The starting design is a small binder of two helices joined by a loop, modelled against an MPN domain-containing protein from Pasteurellaceae. Every structure and outcome here comes from prediction, and none has been measured.

Target sequence: MNTQHNQSTWQEKLQKATALLEEILRENPVVYRSNKEIIFNTSDSAIKFCSAKIGFSEREEFLVIFLDNKHCLIKAEIMFQGSINTTSVYPREIIKRGLQLNAAAAILSHNHPSGDVTPSQSDQLITQKIKQACELVDIRIIDHIVVAPNDHYSFLEQSDM

Starting binder sequence: QDRLREIFEEIRRLAAEIEEELDELARSGEISSEDYKLARSFYRFLARFAFRFIRYLDRRRNQ

Structure prediction before any mutation:
């Protein structure tokens, strides 16, 4: 029995709905902050956004959410794809983009298609490298959220930042 | 603005479509109960956010 249509359709619709929400939050920071449900002022909201954006991806993707000084969304971008390590994730590209956007802060996220959200040693090393590099240019890395279809790991919640 | 309302209505429509498809997959046993619960939490979060924002816009218009 062929179920290909059903598998990809709901995931694509979820990604589309998340992209529409991102557009609204980017264009309407006053309304976003007035609606007491500010998406990035709690770990739970950030985790749900990251999970919706990349949690069901069949490949590893590295998402960066750029924020202003009030933690309102400026832009969320999937910046790297493939194995997450020092040869595939480039702090200089995150810095360049953050400066172009006048970001004050950022949240990092990537997914584990395996379903195991335990950070690897490579995940820990790249997180610290990005955090240290971004601090030099006054971009605060708030959290790194690892997501899978049914699980997540927040470096901030686990005191690993 | 009317554009913002249109975008939130589209998010609501997508969430309803996702719910219908996931419910069908769950009835057929093509998705595990864990994956169903996780996916459901995501589209319900999106739908709730969109609903609250539409209500906020409606209150502004009535003022």
């Amino acid at each position: 029995m062929n179920t290909q249509h059903n598998q990809s359709t709901w995931q694509e619709k979820l990604q589309k709905a998340t992209a529409l929400l991102e557009e609204i939050l980017r264009e309407n920071p006053v309304v976003y902050r007035s609606n007491k449900e500010i998406i990035f002022n709690t770990s739970d909201s950030a985790i749900k956004f990251c999970s919706a954006k990349i949690g069901f991806s069949e490949r590893e993707e590295f998402l960066v959410i750029f924020l202003d000084n009030k933690h309102c969304l400026i832009k969320a971008e999937i910046m790297f794809q493939g194995s997450i390590n020092t040869t595939s994730v480039y702090p200089r590209e995150i810095i360049k983009r953050g400066l172009q956007l006048n970001a004050a802060a950022a949240i990092l996220s990537h997914n584990h298609p395996s379903g195991d959200v335990t950070p690897s040693q490579s995940d820990q090393l790249i997180t610290q490298k990005i955090k240290q590099a971004c601090e030099l240019v006054d971009i605060r890395i708030i959290d790194h959220i690892v997501v899978a279809p049914n699980d997540h790991y927040s470096f901030l919640e686990q005191s690993d930042m | 603005q009317d554009r913002l309302r249109e975008i939130f209505e589209e998010i609501r429509r997508l969430a309803a479509e996702i719910e219908e498809e996931l419910d069908e997959l769950a009835r057929s046993g093509e998705i595990s109960s864990e994956d169903y619960k996780l996916a459901r939490s995501f589209y319900r979060f999106l739908a709730r956010f969109a609903f609250r924002f539409i209500r906020y816009l409606d209150r502004r218009r009535n003022q």

The binder's first helix lies along the target helix that runs from W10 to I24, with nonpolar contacts flanked by salt bridges to target K13, K16 and E23. Its second helix reaches from target P149 and F56 at one end, past I39 and K48, to V31 and S34 at the other. Each mutant below changes the binder and is compared with the parent sequence, meaning the best design so far.

## Mutant 1: I7→L and L46→V

Binder I7 rests against target L20 and I24, and binder L46 against target A17. The pair of changes is computed to be favorable, and both enter the parent sequence. L7 keeps only target I24, while V46 meets target L21 as well as A17. The shorter, branched valine may fit this nonpolar patch better, although neither change is tested alone.

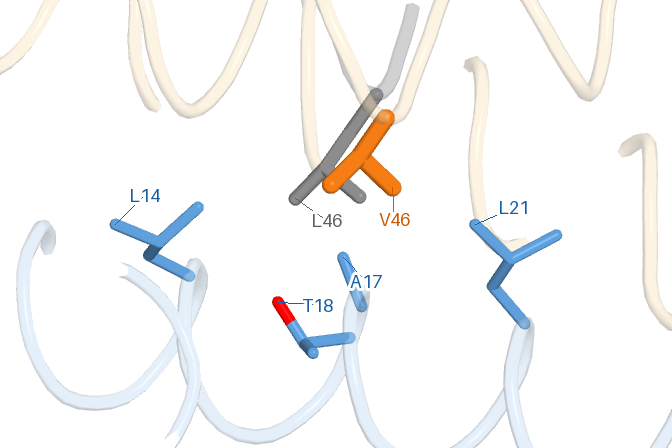
L46→V beside target L14, A17, T18 and L21, with the old side chain in gray, the new one in orange and target residues in blue. Throughout, dashed lines are the polar contacts of just the one model drawn; only those that persist from model to model count as bonds in the text.

## Mutant 2: L25→A

Binder L25, in the first helix, only grazes target W10. With alanine here, predicted affinity decreases sharply, and the change is dropped. The binder can no longer be placed reliably on the target. So faint a contact hardly explains this; perhaps the leucine helps hold the binder's own helices together.

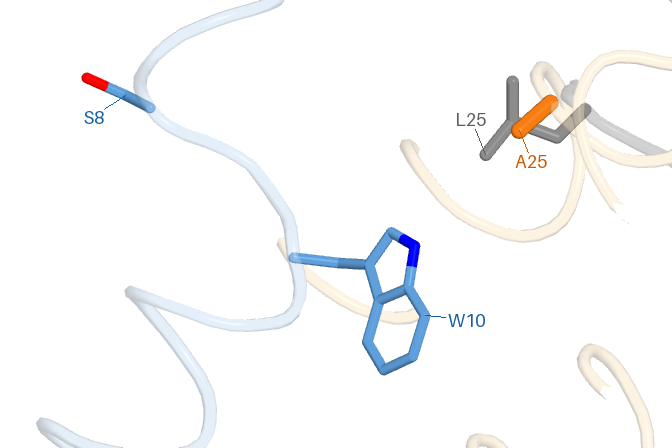
L25→A near target S8 and W10.

## Mutant 3: E21→Y

Binder E21 lies against target W10 and hydrogen bonds to its backbone. Tyrosine is predicted to be very harmful, so the glutamate stays. The mutant has no trustworthy docked arrangement. A carboxylate is well suited to accepting a backbone hydrogen bond near the start of a helix, and a bulky ring probably cannot take over that role.

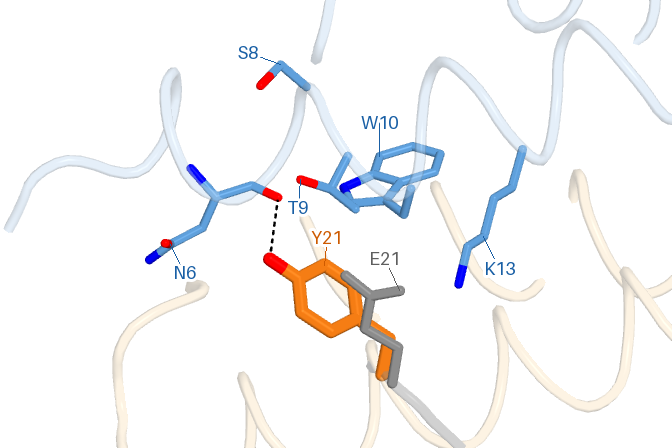
E21→Y with target N6, S8, T9, W10 and K13.

## Mutant 4: F49→P

Binder F49, in the second helix, contacts target L21, L25 and I39. The proline mutant ranks about level with the parent sequence and is not adopted. P49 retains only target L21. Elsewhere, binder F8, V46 and R48 gain target V31, T18 and a salt bridge to E37, respectively, while binder F42 loses target L14 and binder Y56 loses target S34. These shifts may cancel out. Since proline usually strains a helix, the tolerance is surprising, and it suggests that the phenyl ring is dispensable.

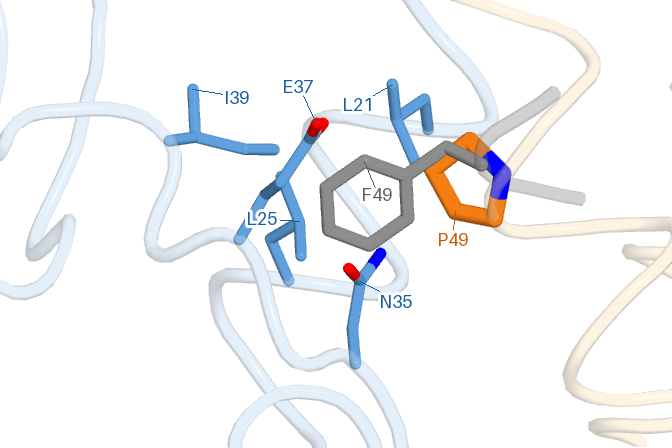
F49→P among target L21, L25, N35, E37 and I39.

## Mutant 5: E10→Y

Binder E10 leans on target L20. Tyrosine is disfavored by the calculation, and the parent sequence stands. The binding mode becomes uncertain, leaving no new contacts to interpret. The loss of negative charge may matter, since this glutamate pairs with target K16 in the starting model.

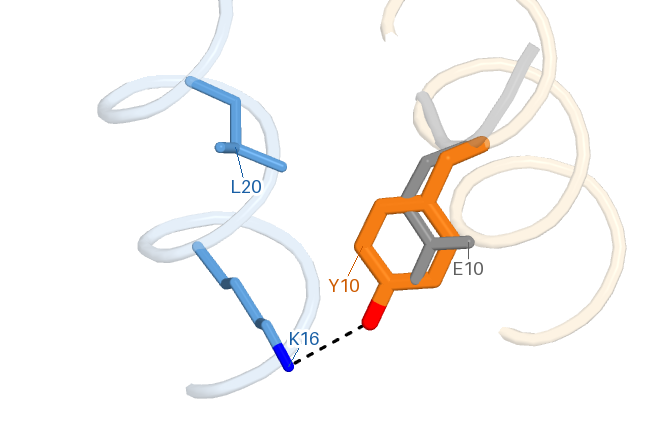
E10→Y next to target K16 and L20.

## Mutant 6: L38→Y and F45→I

Binder L38 touches target P149 and N150, while binder F45 lies against target I39, S45 and K48. Together the changes are computed to be strongly unfavorable, and neither is kept. No convincing complex emerges. Tyrosine could crowd the target loop, or isoleucine could cover too little of the surface under the ring; this mutant cannot separate the two.

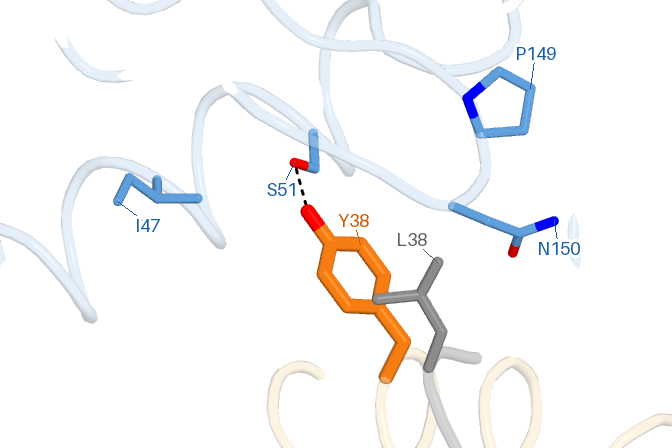
L38→Y near target I47, S51, P149 and N150.

## Mutant 7: I31→L

Binder I31 sits in the connecting loop and just brushes target W10. The leucine mutant ranks higher and becomes the parent sequence. L31 makes no consistent contact with the target, though distant binder Y56 gains target N35. The local contacts do not explain the improvement, which might come from how the loop sets the two helices.

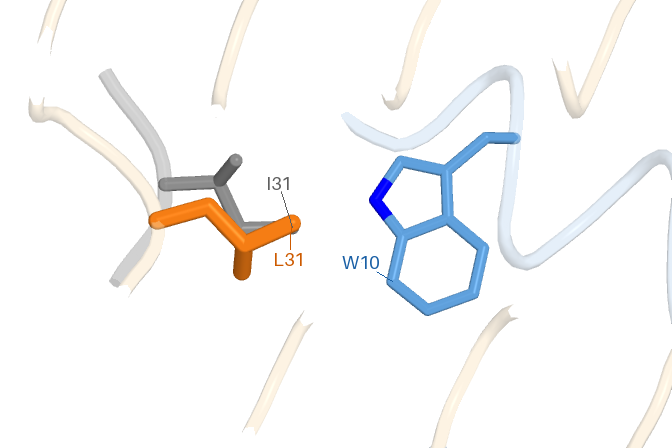
I31→L near target W10.

## Mutant 8: F49→H

In the current parent sequence, binder F49 contacts target L21, L25, E37 and I39. Predicted affinity increases with histidine, which is carried forward. H49 keeps target L21 and I39, while binder L4 picks up target N28 and binder V46 picks up target T18. A smaller, more polar ring may suit this border between nonpolar and charged surface. Proline also allowed the V46 contact with T18, so less bulk here may let the helix settle closer.

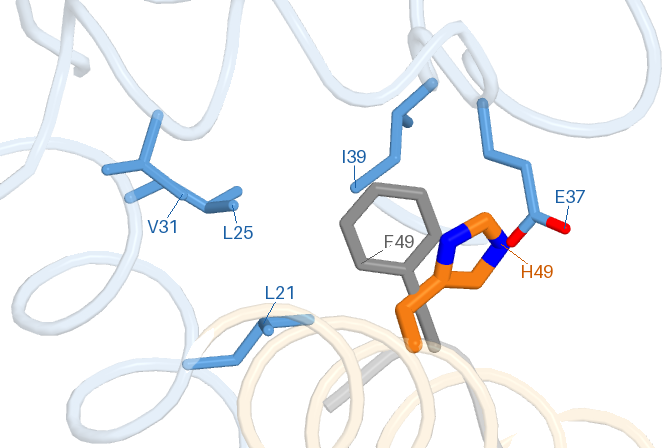
F49→H among target L21, L25, V31, E37 and I39.

## Mutant 9: I18→V

Binder I18 nestles among target W10, K13 and L14. Shortening it to valine is predicted to be very harmful in this parent sequence, and isoleucine is retained. V18 still meets target W10 and K13 but loses L14. Farther off, binder F8 gains target I24 and binder L57 loses target V31. The cost may arise because, in this setting, the shorter side chain falls short of target L14.

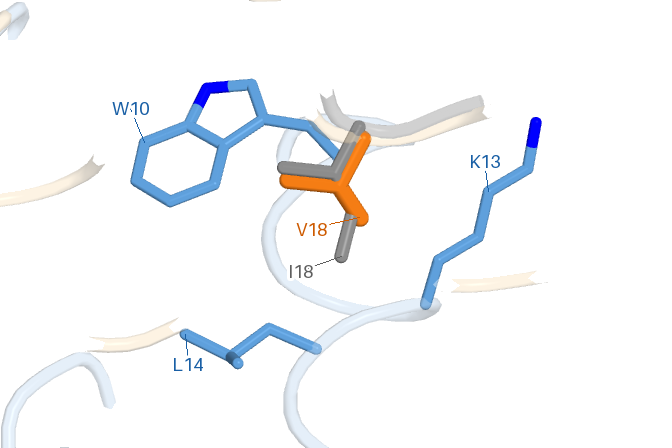
I18→V against target W10, K13 and L14.

## Mutant 10: L4→R, A39→G and F45→L

Binder L4 contacts target I24 and N28, binder A39 contacts target W10, and binder F45 spans target I39, S45, K48 and F49. The combination ranks far lower and is discarded. Its position on the target is unresolved. Any of the changes could be responsible: arginine brings charge to a largely nonpolar contact, glycine loosens a helix, and leucine lacks a broad, flat face.

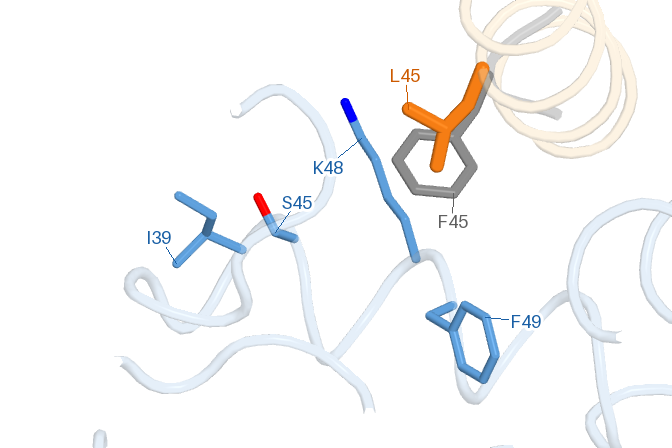
F45→L with target I39, S45, K48 and F49.

## Mutant 11: F45→N

This time binder F45, which covers target I39, S45, K48 and F49, is changed alone. The calculation strongly disfavors asparagine, so F45 remains. Again the binder finds no dependable placement. A small polar amide probably cannot replace a ring that shields nonpolar side chains and the hydrocarbon stem of a lysine. This reading also fits the two earlier mutants that removed the ring.

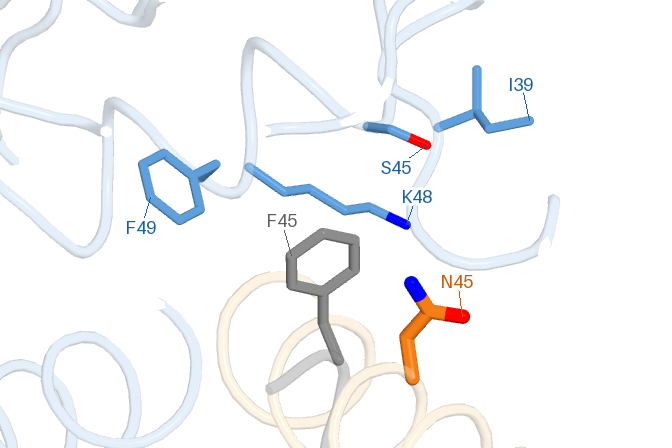
F45→N with target I39, S45, K48 and F49.

## Mutant 12: L57→A

Binder L57, late in the second helix, rests on target V31. Alanine is predicted to be helpful and joins the parent sequence. A57 hardly reaches V31, but binder F53 gains target L25 and binder R60 forms a hydrogen bond to target S34, while binder L4 loses target N28. Removing bulk may let the neighboring side chains approach more closely.

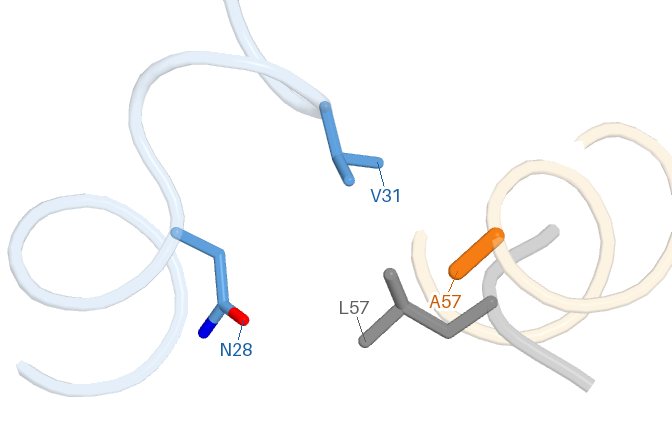
L57→A near target N28 and V31.

## Mutant 13: I18→L, F45→K and V46→R

Binder I18 touches target W10, K13 and L14; binder F45 touches target I39, S45, K48 and F49; and binder V46 touches target A17, T18 and L21. Predicted affinity decreases steeply, and all three changes are rejected. The model gives no credible interface. Two positive charges introduced at mostly nonpolar sites near target K48 are a plausible cause, though the reshaped side chain at binder position 18 could contribute.

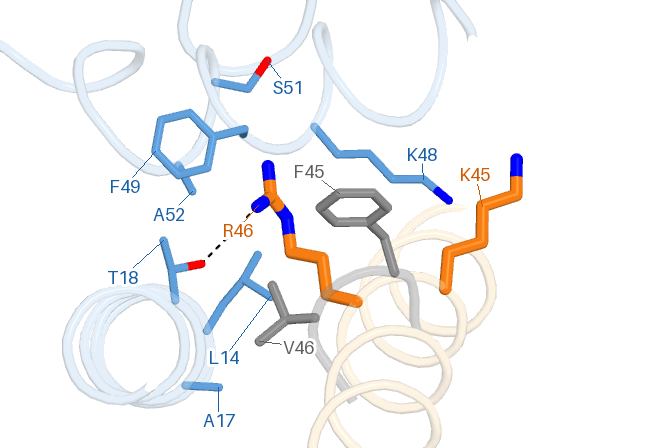
V46→R and F45→K with target L14, A17, T18, K48, F49, S51 and A52.

## Mutant 14: L22→I, D35→T and F42→A

Binder L22 contacts target W10, binder D35 skims target N150, and binder F42 lies among target L14, K48, S51 and F56. The set is computed to be favorable and makes the new parent sequence. I22 keeps target W10, T35 meets target F56 and P149 and hydrogen bonds to the P149 backbone, and A42 touches target L14 and A52. Binder A39 also gains target F56, and binder E21 gains target K13. Losing the large ring may let this end of the helix move in, with threonine anchoring it, but no single change can be credited.

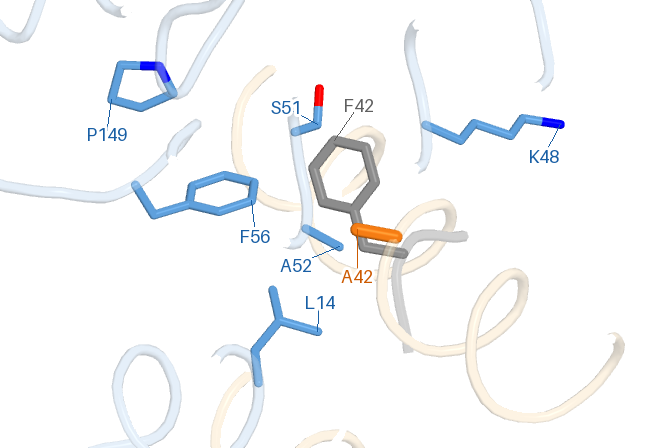
F42→A among target L14, K48, S51, A52, F56 and P149.

## Mutant 15: I11→V, I18→V and Y56→A

Binder I11 contacts target L20 and L21, and binder I18 contacts target W10, K13 and L14. Binder Y56 lies along target V31, S34 and N35 and hydrogen bonds to S34. The combination is predicted to be harmless but no real advance, so the parent sequence is unchanged. V11 keeps only target L20, A56 makes just glancing contacts, and binder R60 gains target V31. Unlike in mutant 9, V18 holds all of isoleucine's contacts, including target L14. The cost of valine therefore seems to depend on the surrounding sequence.

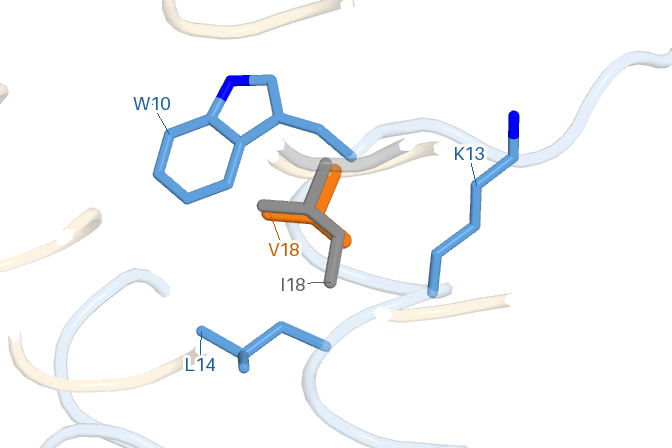
I18→V against target W10, K13 and L14.

## Mutant 16: F53→I

Binder F53 reaches target I24, L25, N28, V31 and Y32. Isoleucine is computed to be roughly neutral and is not taken up. I53 retains target I24, V31 and Y32. Binder L7 gains target L20 and binder I54 gains target I24, while binder L4 loses target I24, binder I11 loses target L21, and binder Y56 loses its hydrogen bond to the target S34 backbone. A smaller nonpolar side chain apparently suffices here.

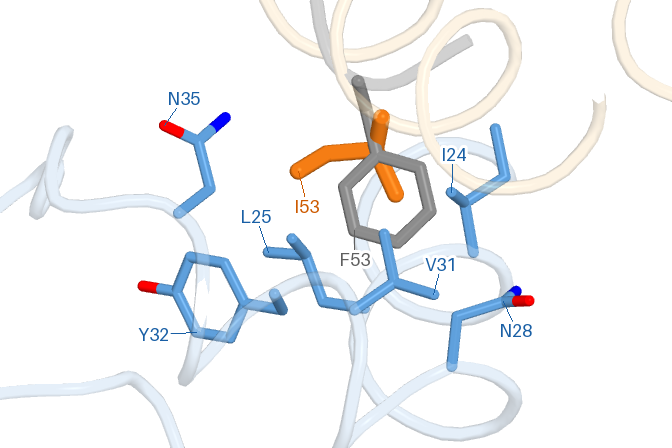
F53→I among target I24, L25, N28, V31, Y32 and N35.

## The resulting design

The best design overall is mutant 14, which carries I7→L, L22→I, I31→L, D35→T, F42→A, L46→V, F49→H and L57→A. It ranks far higher than the starting design, and its interface is predicted with confidence.

Final binder sequence: QDRLRELFEEIRRLAAEIEEEIDELARSGELSSETYKLARSAYRFVARHAFRFIRYADRRRNQ

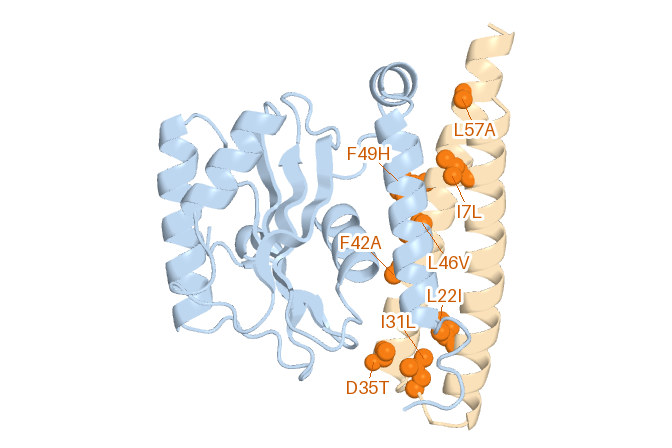
The whole final complex, with the target in pale blue, the binder in pale orange and side chains that differ from the start as orange spheres.

## What this target wants

The predictions favor nonpolar cover along the target helix from W10 to I24, supplied by binder L4, L7, I11, L14, I18, I22 and V46. Isoleucine is the safer choice at binder position 18. At the edge, they favor acidic binder residues: E21 by the target W10 backbone and K13, and E10 by target K16. On the second helix, they favor keeping the ring of binder F45 over target I39, K48 and F49.

Elsewhere, less bulk is often favored: histidine at binder position 49, alanine at 57 and, as a set, alanine at 42 with threonine at 35 and isoleucine at 22. Binder position 53 accepts either nonpolar residue tried, and Y56 appears dispensable in at least one combination. Leucine is favored at binder positions 25 and 31, despite little direct contact.

The calculations argue against tyrosine in place of binder E10 or E21, against trimming binder L25 or replacing binder F45 and, less certainly, against positive charge at the nonpolar contacts.